Researcher: The target is a CheW-like domain-containing protein from Alphaproteobacteria: MNELLLMCTIAGRRAAIPAIEVQSVIEVENITPIPGTPDFILGLTALRSQALTVIDCSLALGLEETAEHSERRAAVVEFESHLYALLVEEAHDVGETRSEPVAVPGGFGEGWQRAACGMVETDGGPTLLVDIEHLISGPLREAA

The starting design is a 92-residue minibinder: NSLEEFSDKIQEKADERLQEIKEEAIEEIENNPDKSDEEKEKIKREFLKEYYKAKFDINYEFQKLLDLDSIEKLRKYILEQIEGLKEWVKEQ

In silico complex, binder last:
Amino acid sequence: MNELLLMCTIAGRRAAIPAIEVQSVIEVENITPIPGTPDFILGLTALRSQALTVIDCSLALGLEETAEHSERRAAVVEFESHLYALLVEEAHDVGETRSEPVAVPGGFGEGWQRAACGMVETDGGPTLLVDIEHLISGPLREAA
Amino acid sequence: NSLEEFSDKIQEKADERLQEIKEEAIEEIENNPDKSDEEKEKIKREFLKEYYKAKFDINYEFQKLLDLDSIEKLRKYILEQIEGLKEWVKEQ
């Protein structure tokens, strides 16, 4: 059965988040840095008096920081009773799966191997299905 | 600031109404005695696809508006579109 997806672009790759897991799509306007957090946690922002932890998805994948966007669009998700704003390069439309997930091909890197449930077909082509828990956890241990 | 607080309340009200419309439409689909399970799933998927498009657009668009009149007009417009989608569900 096809699942509905928020179609987006993360780290230059076609990606998707299950629509049922997305509470809203917003523009992040203000971020208050949190001292002592990993670099992929940009800080806090607010939506309707609720605090959201802002995640740079490229850094959470262990990749380089994304080029600055003219809009800072984010998918708002909840994990373990806490809200996160996942910054995406683009969040376009609602799509649907056309296949079962398959393993992420080699060459996408360790970040995507960890942070994707798999790769699915969509009308837009092969798409990385985001694993929210593993994405927001960030790199397992930065090479330190 | 009172404009930001009012916008937040309008957004919450819109989100609540959208959820109610979704629940009503899903119930209408599920309780339709004239449709097979496959037909119900197809109608539900078509409804939900448009519902999520509206749900995701409404919060983003609300953040762009700077005055109460525009905020209320957007709320009314979106809800009218989703009410129309609910009527489409009744018609198949």

Where do they meet?

Modeller: The binder's second helix lies across a hydrophobic patch formed by target L4, L6, A19, V22, V25 and V94. Its first helix meets R48 in a target loop. All structures and binding effects here are computed, not measured.

Researcher: Trial 1 is R45M. In the second helix, R45 forms a salt bridge with target E96. Does the binder attach better afterwards?

Modeller: Yes, it is predicted to attach better, so the edit stays. M45 packs against target N2, L4 and E96. Its flexible, nonpolar side chain probably gains more by covering the edge of the patch than the exposed salt bridge provides.

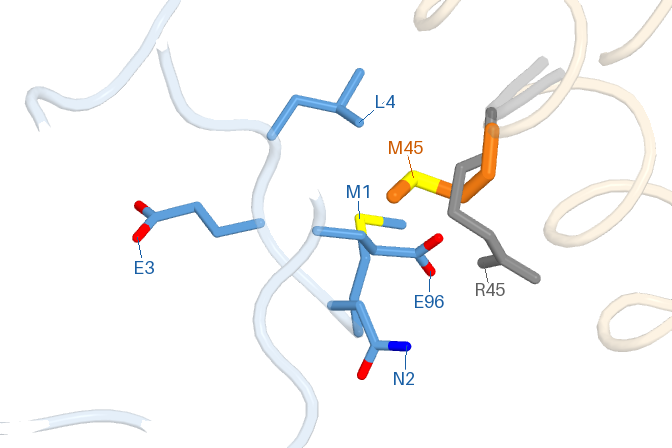
R45M beside target N2, L4 and E96, with the old side chain gray, the new one orange and target residues blue. In every panel, a dashed line is a polar contact in that particular model; the text follows the consensus of the predictions, so the two can differ.

Researcher: Trial 2 is E12K+L48T. E12 grazes target R48, and binder L48 rests on target L4. Does this bind more tightly than the best design so far?

Modeller: No, predicted binding is weaker, and both edits are dropped. K12 has no lasting contact, T48 still touches target L4, and binder N59 loses its hydrogen bond to target R48. Poorer hydrophobic cover or a positive charge near that arginine could be responsible.

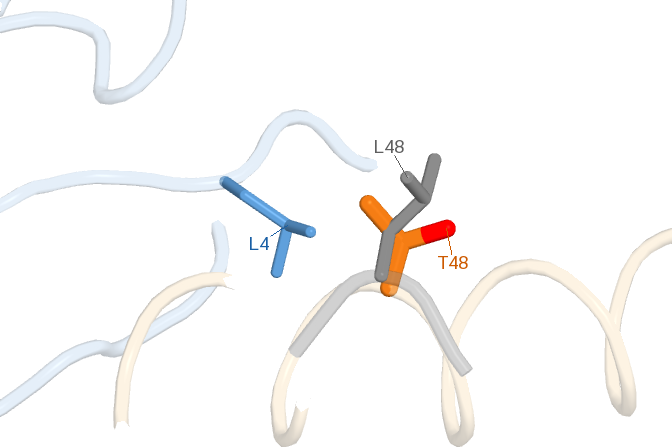
L48T beside target L4.

Researcher: Trial 3 is D15Q+F56L. D15 pairs with target R48, while F56 sits amid target L6, A19, V22, V25 and V94. Harmful or helpful?

Modeller: Harmful, the predictions suggest, so neither stays. Q15 loses the salt bridge. L56 touches target L6, V22 and S24 but no longer A19, V25 or V94. Leucine may underfill the patch, though either edit could carry the cost.

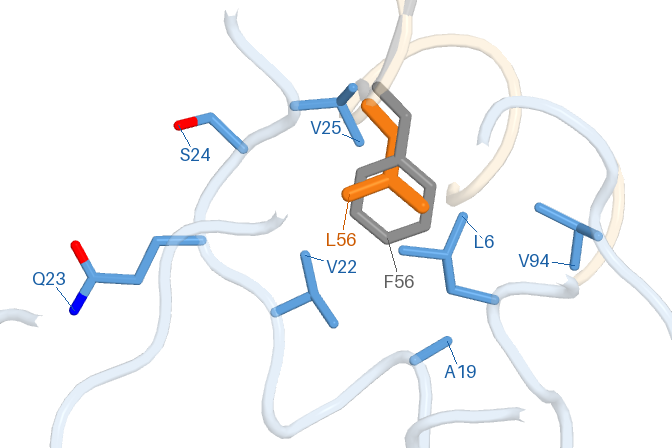
F56L among target L6, A19, V22, S24, V25 and V94.

Researcher: Trial 4 is Q11F, in the first helix, where Q11 hydrogen-bonds to target R48. Which way does affinity move?

Modeller: Upward in the model, and F11 is kept. It packs on target R48, plausibly because an aromatic face suits arginine's flat, charged end. Binder D8 takes over the salt bridge from D15 and also hydrogen-bonds to target S49.

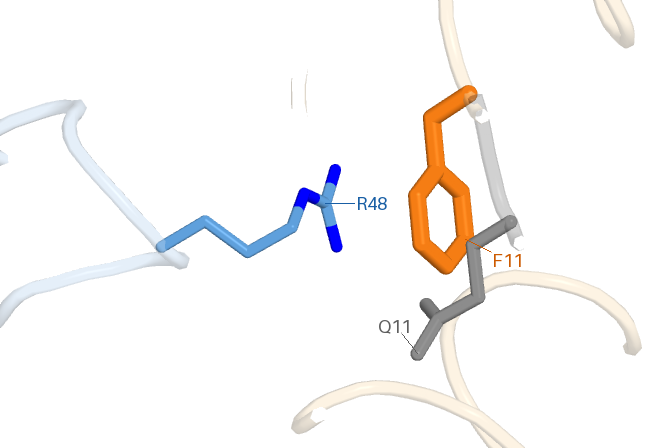
Q11F beside target R48.

Researcher: Trial 5 is E4D+K49R+E50R+N59S. E4 touches target R48 and S49. K49 packs on target L4 and pairs with E96, but lies near the target's positive R98. E50 has no steady contact, and N59 touches target S24 and hydrogen-bonds to R48. Is attachment improved?

Modeller: Yes, the prediction improves, and all four carry forward. D4 keeps the same partners, R49 packs on target V94, and R50 stays off the interface. S59 still touches target S24 and hydrogen-bonds to the V25 backbone. That bond or relief of charge repulsion may help, but no single edit can claim the gain.

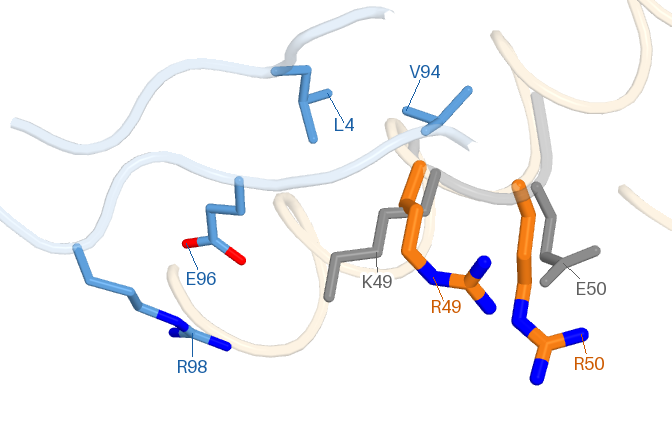
K49R and E50R, with target L4, V94, E96 and R98.

Researcher: Trial 6 is S7G. S7 lies against target R48. Is binding tighter?

Modeller: No, computed binding is essentially unchanged, and S7 stays. Glycine only brushes the arginine, so the serine's contact seems to contribute little.

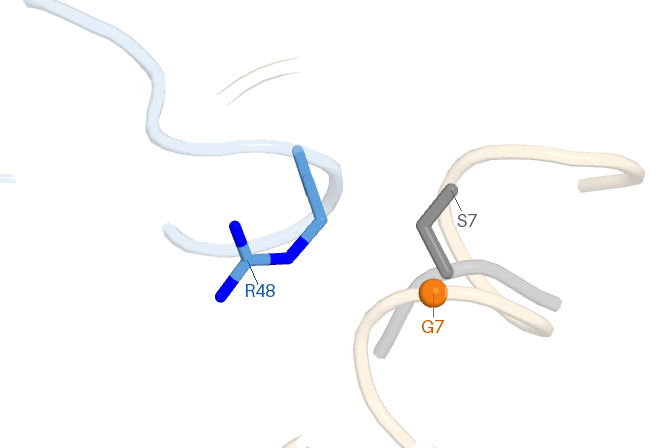
S7G beside target R48.

Researcher: Trial 7 is D4S. D4 packs on target R48 and S49. Does that help or hurt?

Modeller: It is predicted to hurt, so D4 remains. Serine hardly reaches target R48, and binder D8 and Q63 lose hydrogen bonds to that loop. A negative charge near the arginine may help steady the whole arrangement.

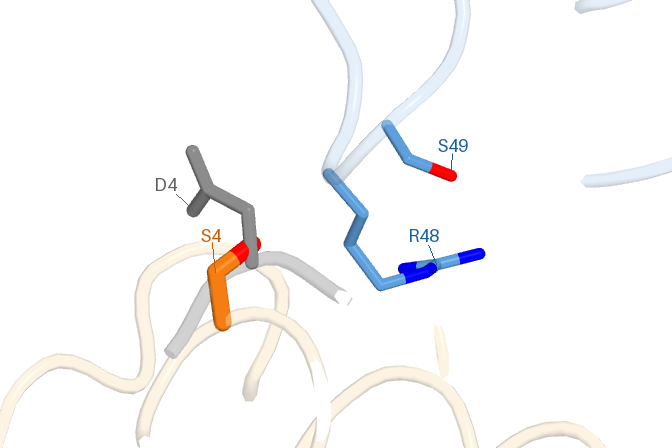
D4S beside target R48 and S49.

Researcher: Trial 8 is R49A+K53R+F56S+S59H. R49 touches target V94, K53 hydrogen-bonds to the target's H92 backbone, F56 fills the patch, and S59 bonds to the target's V25 backbone. Where does affinity go?

Modeller: Far downward in the prediction, and the set is discarded. The binder has no reliable placement, so new contacts can't be read. Losing the central ring is a plausible cause, though it isn't isolated here.

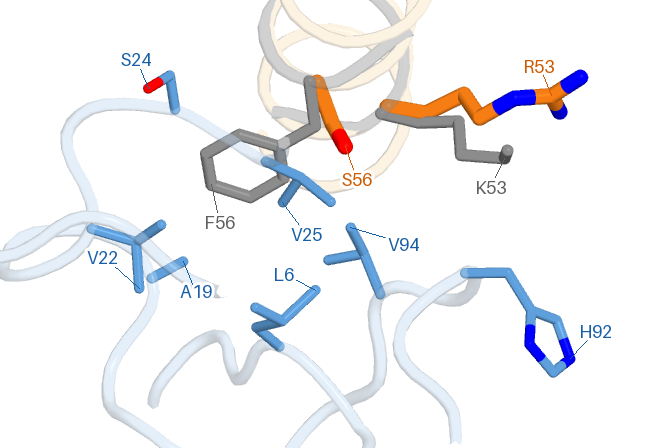
F56S and K53R laid onto the earlier design's pose, with target L6, V25, H92 and V94.

Researcher: Trial 9 is K53L+R75L. K53 has that bond to target H92, while R75, in the third helix, has no steady target contact. Does the binder attach better?

Modeller: Yes, it is expected to, and both edits are kept. L53 packs on target D93 and V94, while L75 remains away from the target. Extra hydrophobic cover over V94 is a reasonable explanation, but L75 could contribute through the binder's fold.

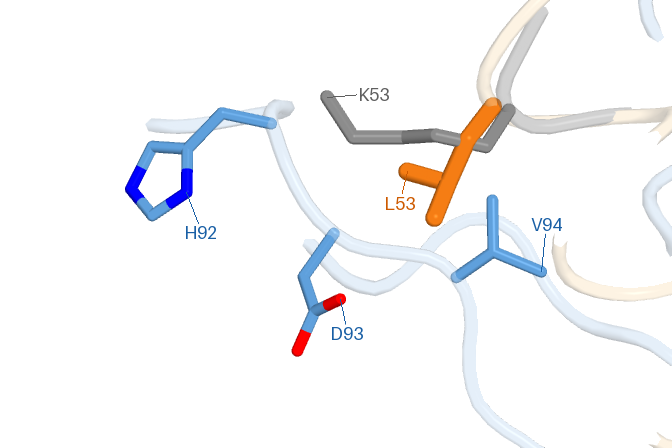
K53L beside target H92, D93 and V94.

Researcher: Trial 10 is Q63D, in the loop after the second helix. Q63 packs on target I26 and E27, bonds to the E27 backbone, and uses its own backbone to bond to target R48. Is this tighter than the best design so far?

Modeller: No, modelled binding is weaker, so Q63 stays. D63 keeps target I26 and the E27 backbone bond but loses the rest, and binder Y60 loses its bond to E27. The shorter side chain probably suffers from placing a negative charge beside that glutamate.

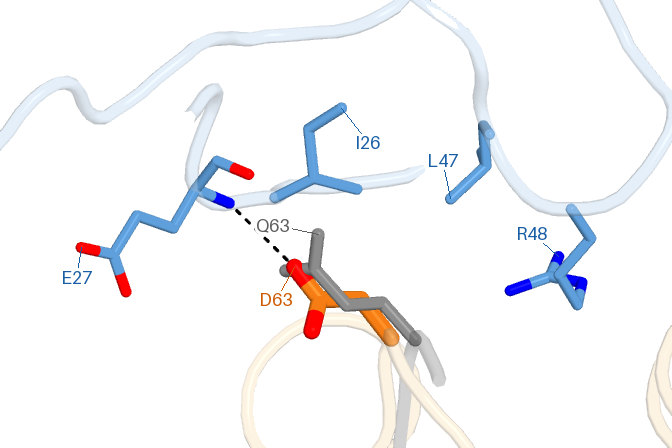
Q63D with target I26, E27 and R48.

Researcher: Trial 11 is Q63P, replacing the same glutamine at target I26, E27 and R48. Harmful or helpful?

Modeller: Very harmful, by prediction, and it is dropped. P63 makes no lasting contact. Binder K64 gains a salt bridge with target E27, but binder D4, S7 and D8 lose contacts with target R48. Proline restricts the backbone and cannot donate a hydrogen bond, which may shift how the binder sits.

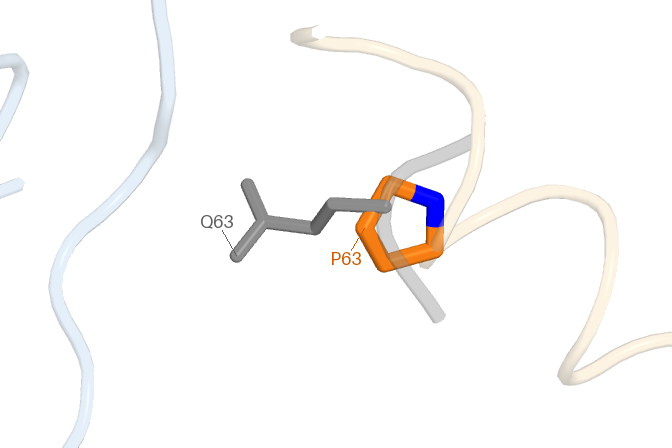
Q63P with the old binder laid onto the new pose and no target residue close enough to draw.

Researcher: Trial 12 is Y77F. Y77, in the third helix, has no steady contact with the target. Which direction does affinity take?

Modeller: Downward, as computed, so Y77 is retained. F77 makes no steady contact either, and the interface doesn't explain the loss.

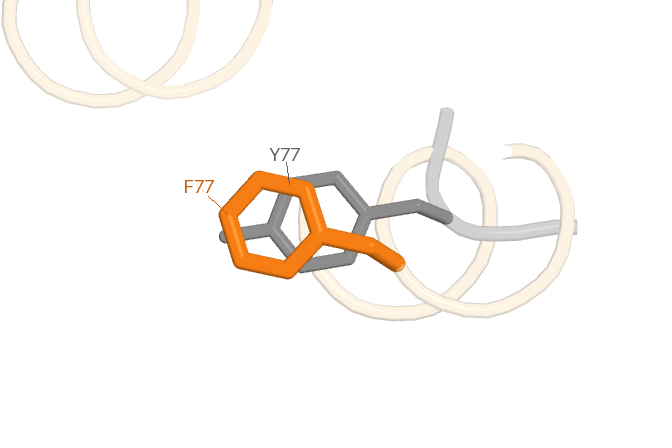
Y77F, with no target residue close enough to draw.

Researcher: Trial 13 is E41Y. E41, in the second helix, just grazes target M1. Is attachment any better?

Modeller: No, it is predicted to be about as before, and E41 stays. Tyrosine merely brushes target E96, so this position seems too peripheral for a ring to add much.

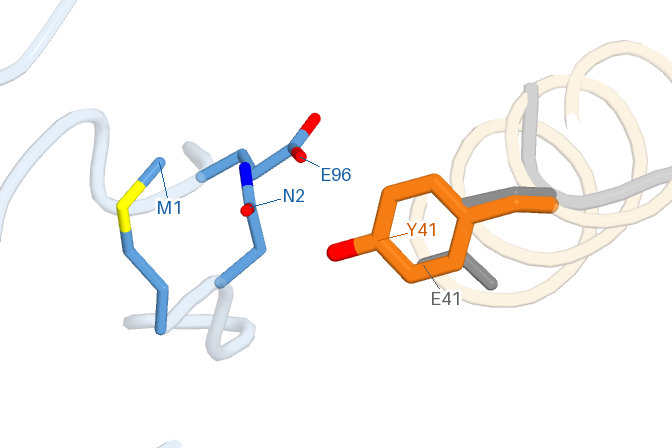
E41Y near target M1, N2 and E96.

Researcher: Trial 14 is R49H. In the best design so far, R49 packs on target L4 and V94. Does the variant bind more tightly?

Modeller: No, predicted binding is much weaker, and R49 remains. Histidine touches the same residues, but binder F56 loses target S24, Q63 loses its bond to target R48, and K64 loses a salt bridge with target E29. A short, rigid ring may seat the helix differently from a long, flexible chain.

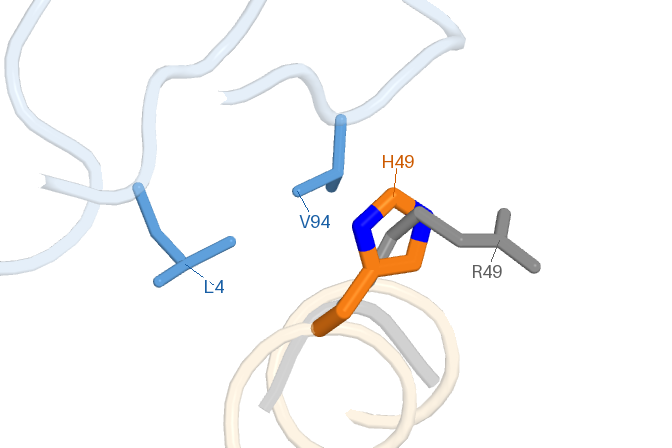
R49H beside target L4 and V94.

Researcher: Trial 15 is L48F. Binder L48 packs on target L4. Help or harm?

Modeller: Considerable harm in the model, so leucine stays. F48 still touches target L4, while binder M45 loses target E3. That small change hardly explains so large a drop, though the ring may crowd its neighbours.

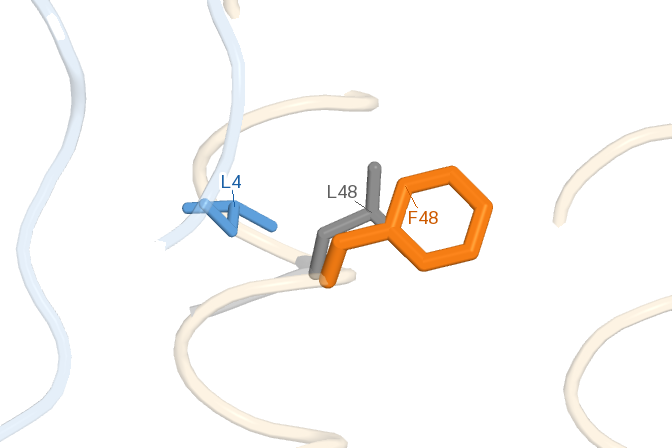
L48F beside target L4.

Researcher: Trial 16 is D4E+F11Q+M45R+S59H. D4 touches target R48 and S49, F11 covers target R48, M45 lies on target N2, E3, L4 and E96, and S59 meets target S24 and V25. How does affinity move?

Modeller: Sharply downward in the prediction, and none is kept. E4 loses steady contact, Q11 still touches target R48, and R45 keeps only target N2. H59 stays on target S24 but bonds to the Q23 backbone instead of V25. Binder D8 also loses its salt bridge. Undoing earlier gains at 11 and 45 probably contributes, but the effects can't be separated.

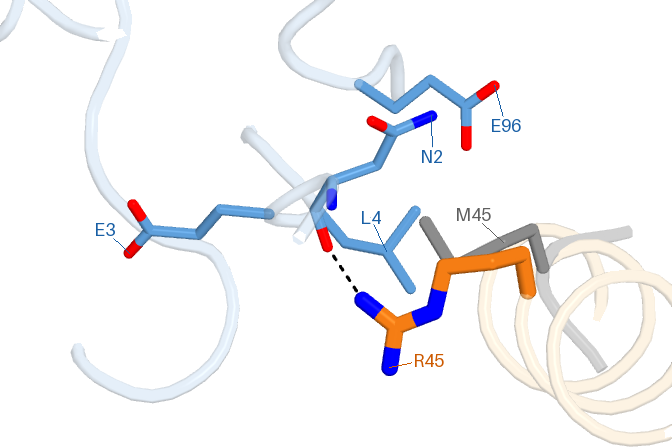
M45R with target N2, E3, L4 and E96.

Researcher: Trial 17 is F56R alone. F56 contacts target L6, A19, V22, S24, V25 and V94. Does the binder attach better?

Modeller: No, it is predicted to attach far less well, so F56 stays. No convincing bound arrangement emerges. Burying a charge among those largely nonpolar residues is probably too costly.

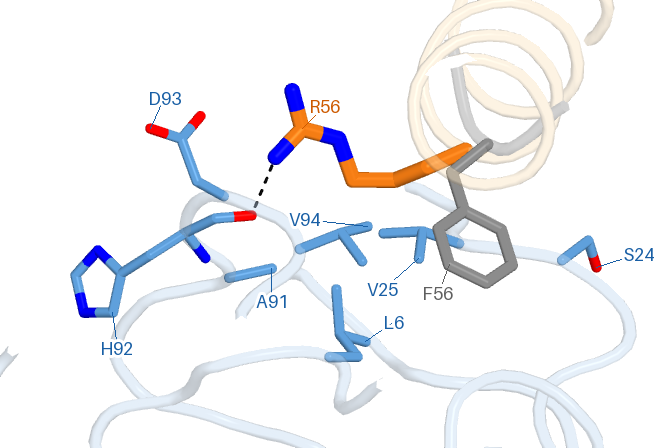
F56R with target L6, S24, V25 and V94.

Researcher: Trial 18 is F11V+L53I+F56W+S59G. F11 covers target R48, L53 touches target D93 and V94, F56 occupies the patch, and S59 bonds to the target's V25 backbone. Is binding tighter?

Modeller: No, computed binding is far weaker, and the set is dropped. V11 scarcely reaches target R48, I53 keeps only target V94, and G59 loses the backbone bond. W56 retains the patch contacts and bonds to the target's V22 backbone, yet binder Y52 and Y60 lose some packing. The larger ring may displace the helix, or the other edits may cost too much.

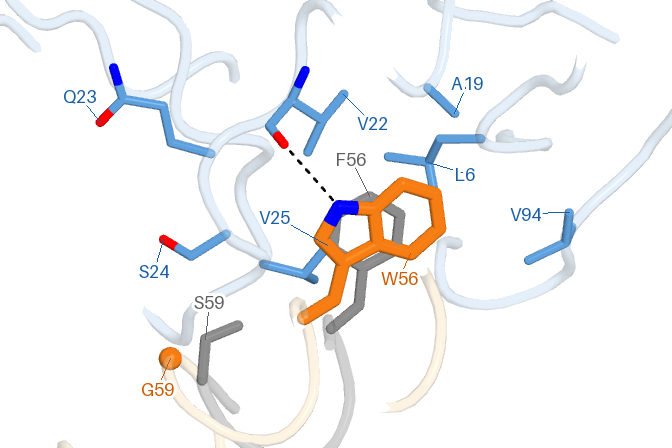
F56W and S59G with target L6, V22, S24, V25 and V94.

Researcher: Trial 19 is D8A. D8 forms a salt bridge with target R48 and hydrogen-bonds to the target's S49 side chain and backbone. Harmful or helpful?

Modeller: Harmful, according to the prediction, so D8 remains. Alanine makes none of those bonds, and binder Q63 loses its bond to target R48 too. The carboxylate seems to anchor this loop.

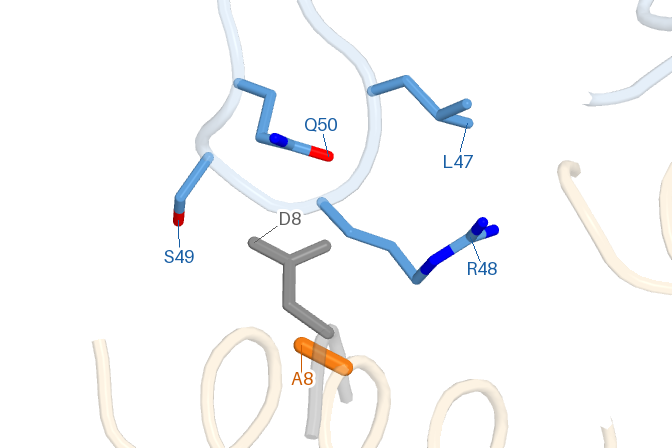
D8A beside target R48 and S49.

Researcher: Which design is best overall?

Modeller: The one from trial 9, carrying E4D+Q11F+R45M+K49R+E50R+K53L+N59S+R75L. It has a confidently modelled interface and is predicted to bind far better than the start.

Its sequence is: NSLDEFSDKIFEKADERLQEIKEEAIEEIENNPDKSDEEKEKIKMEFLRRYYLAKFDISYEFQKLLDLDSIEKLLKYILEQIEGLKEWVKEQ

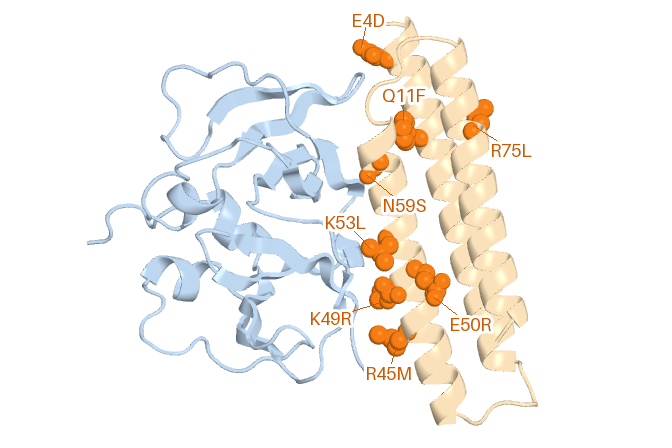
The final complex, with the target pale blue, the binder pale orange and side chains that differ from the start as orange spheres.

Researcher: What does this target want from a binder?

Modeller: The predictions favor hydrophobic cover over the patch, with binder F56 central and Y52 alongside. Binder M45, L48, the long chain of R49 and L53 extend that cover over target L4 and V94, though L53 is never tested alone.

They also favor surrounding target R48 with acidic side chains at binder positions 4 and 8 and an aromatic ring at 11. Along target V25 to E27, binder S59, Y60 and Q63 supply hydrogen bonds, with the clearest evidence for neutral glutamine at 63.

They disfavor a charge at binder position 56, rings at 48 or 49, aspartate or proline at 63, and removing either acid near target R48. Even away from the interface, binder Y77 is preferred to phenylalanine.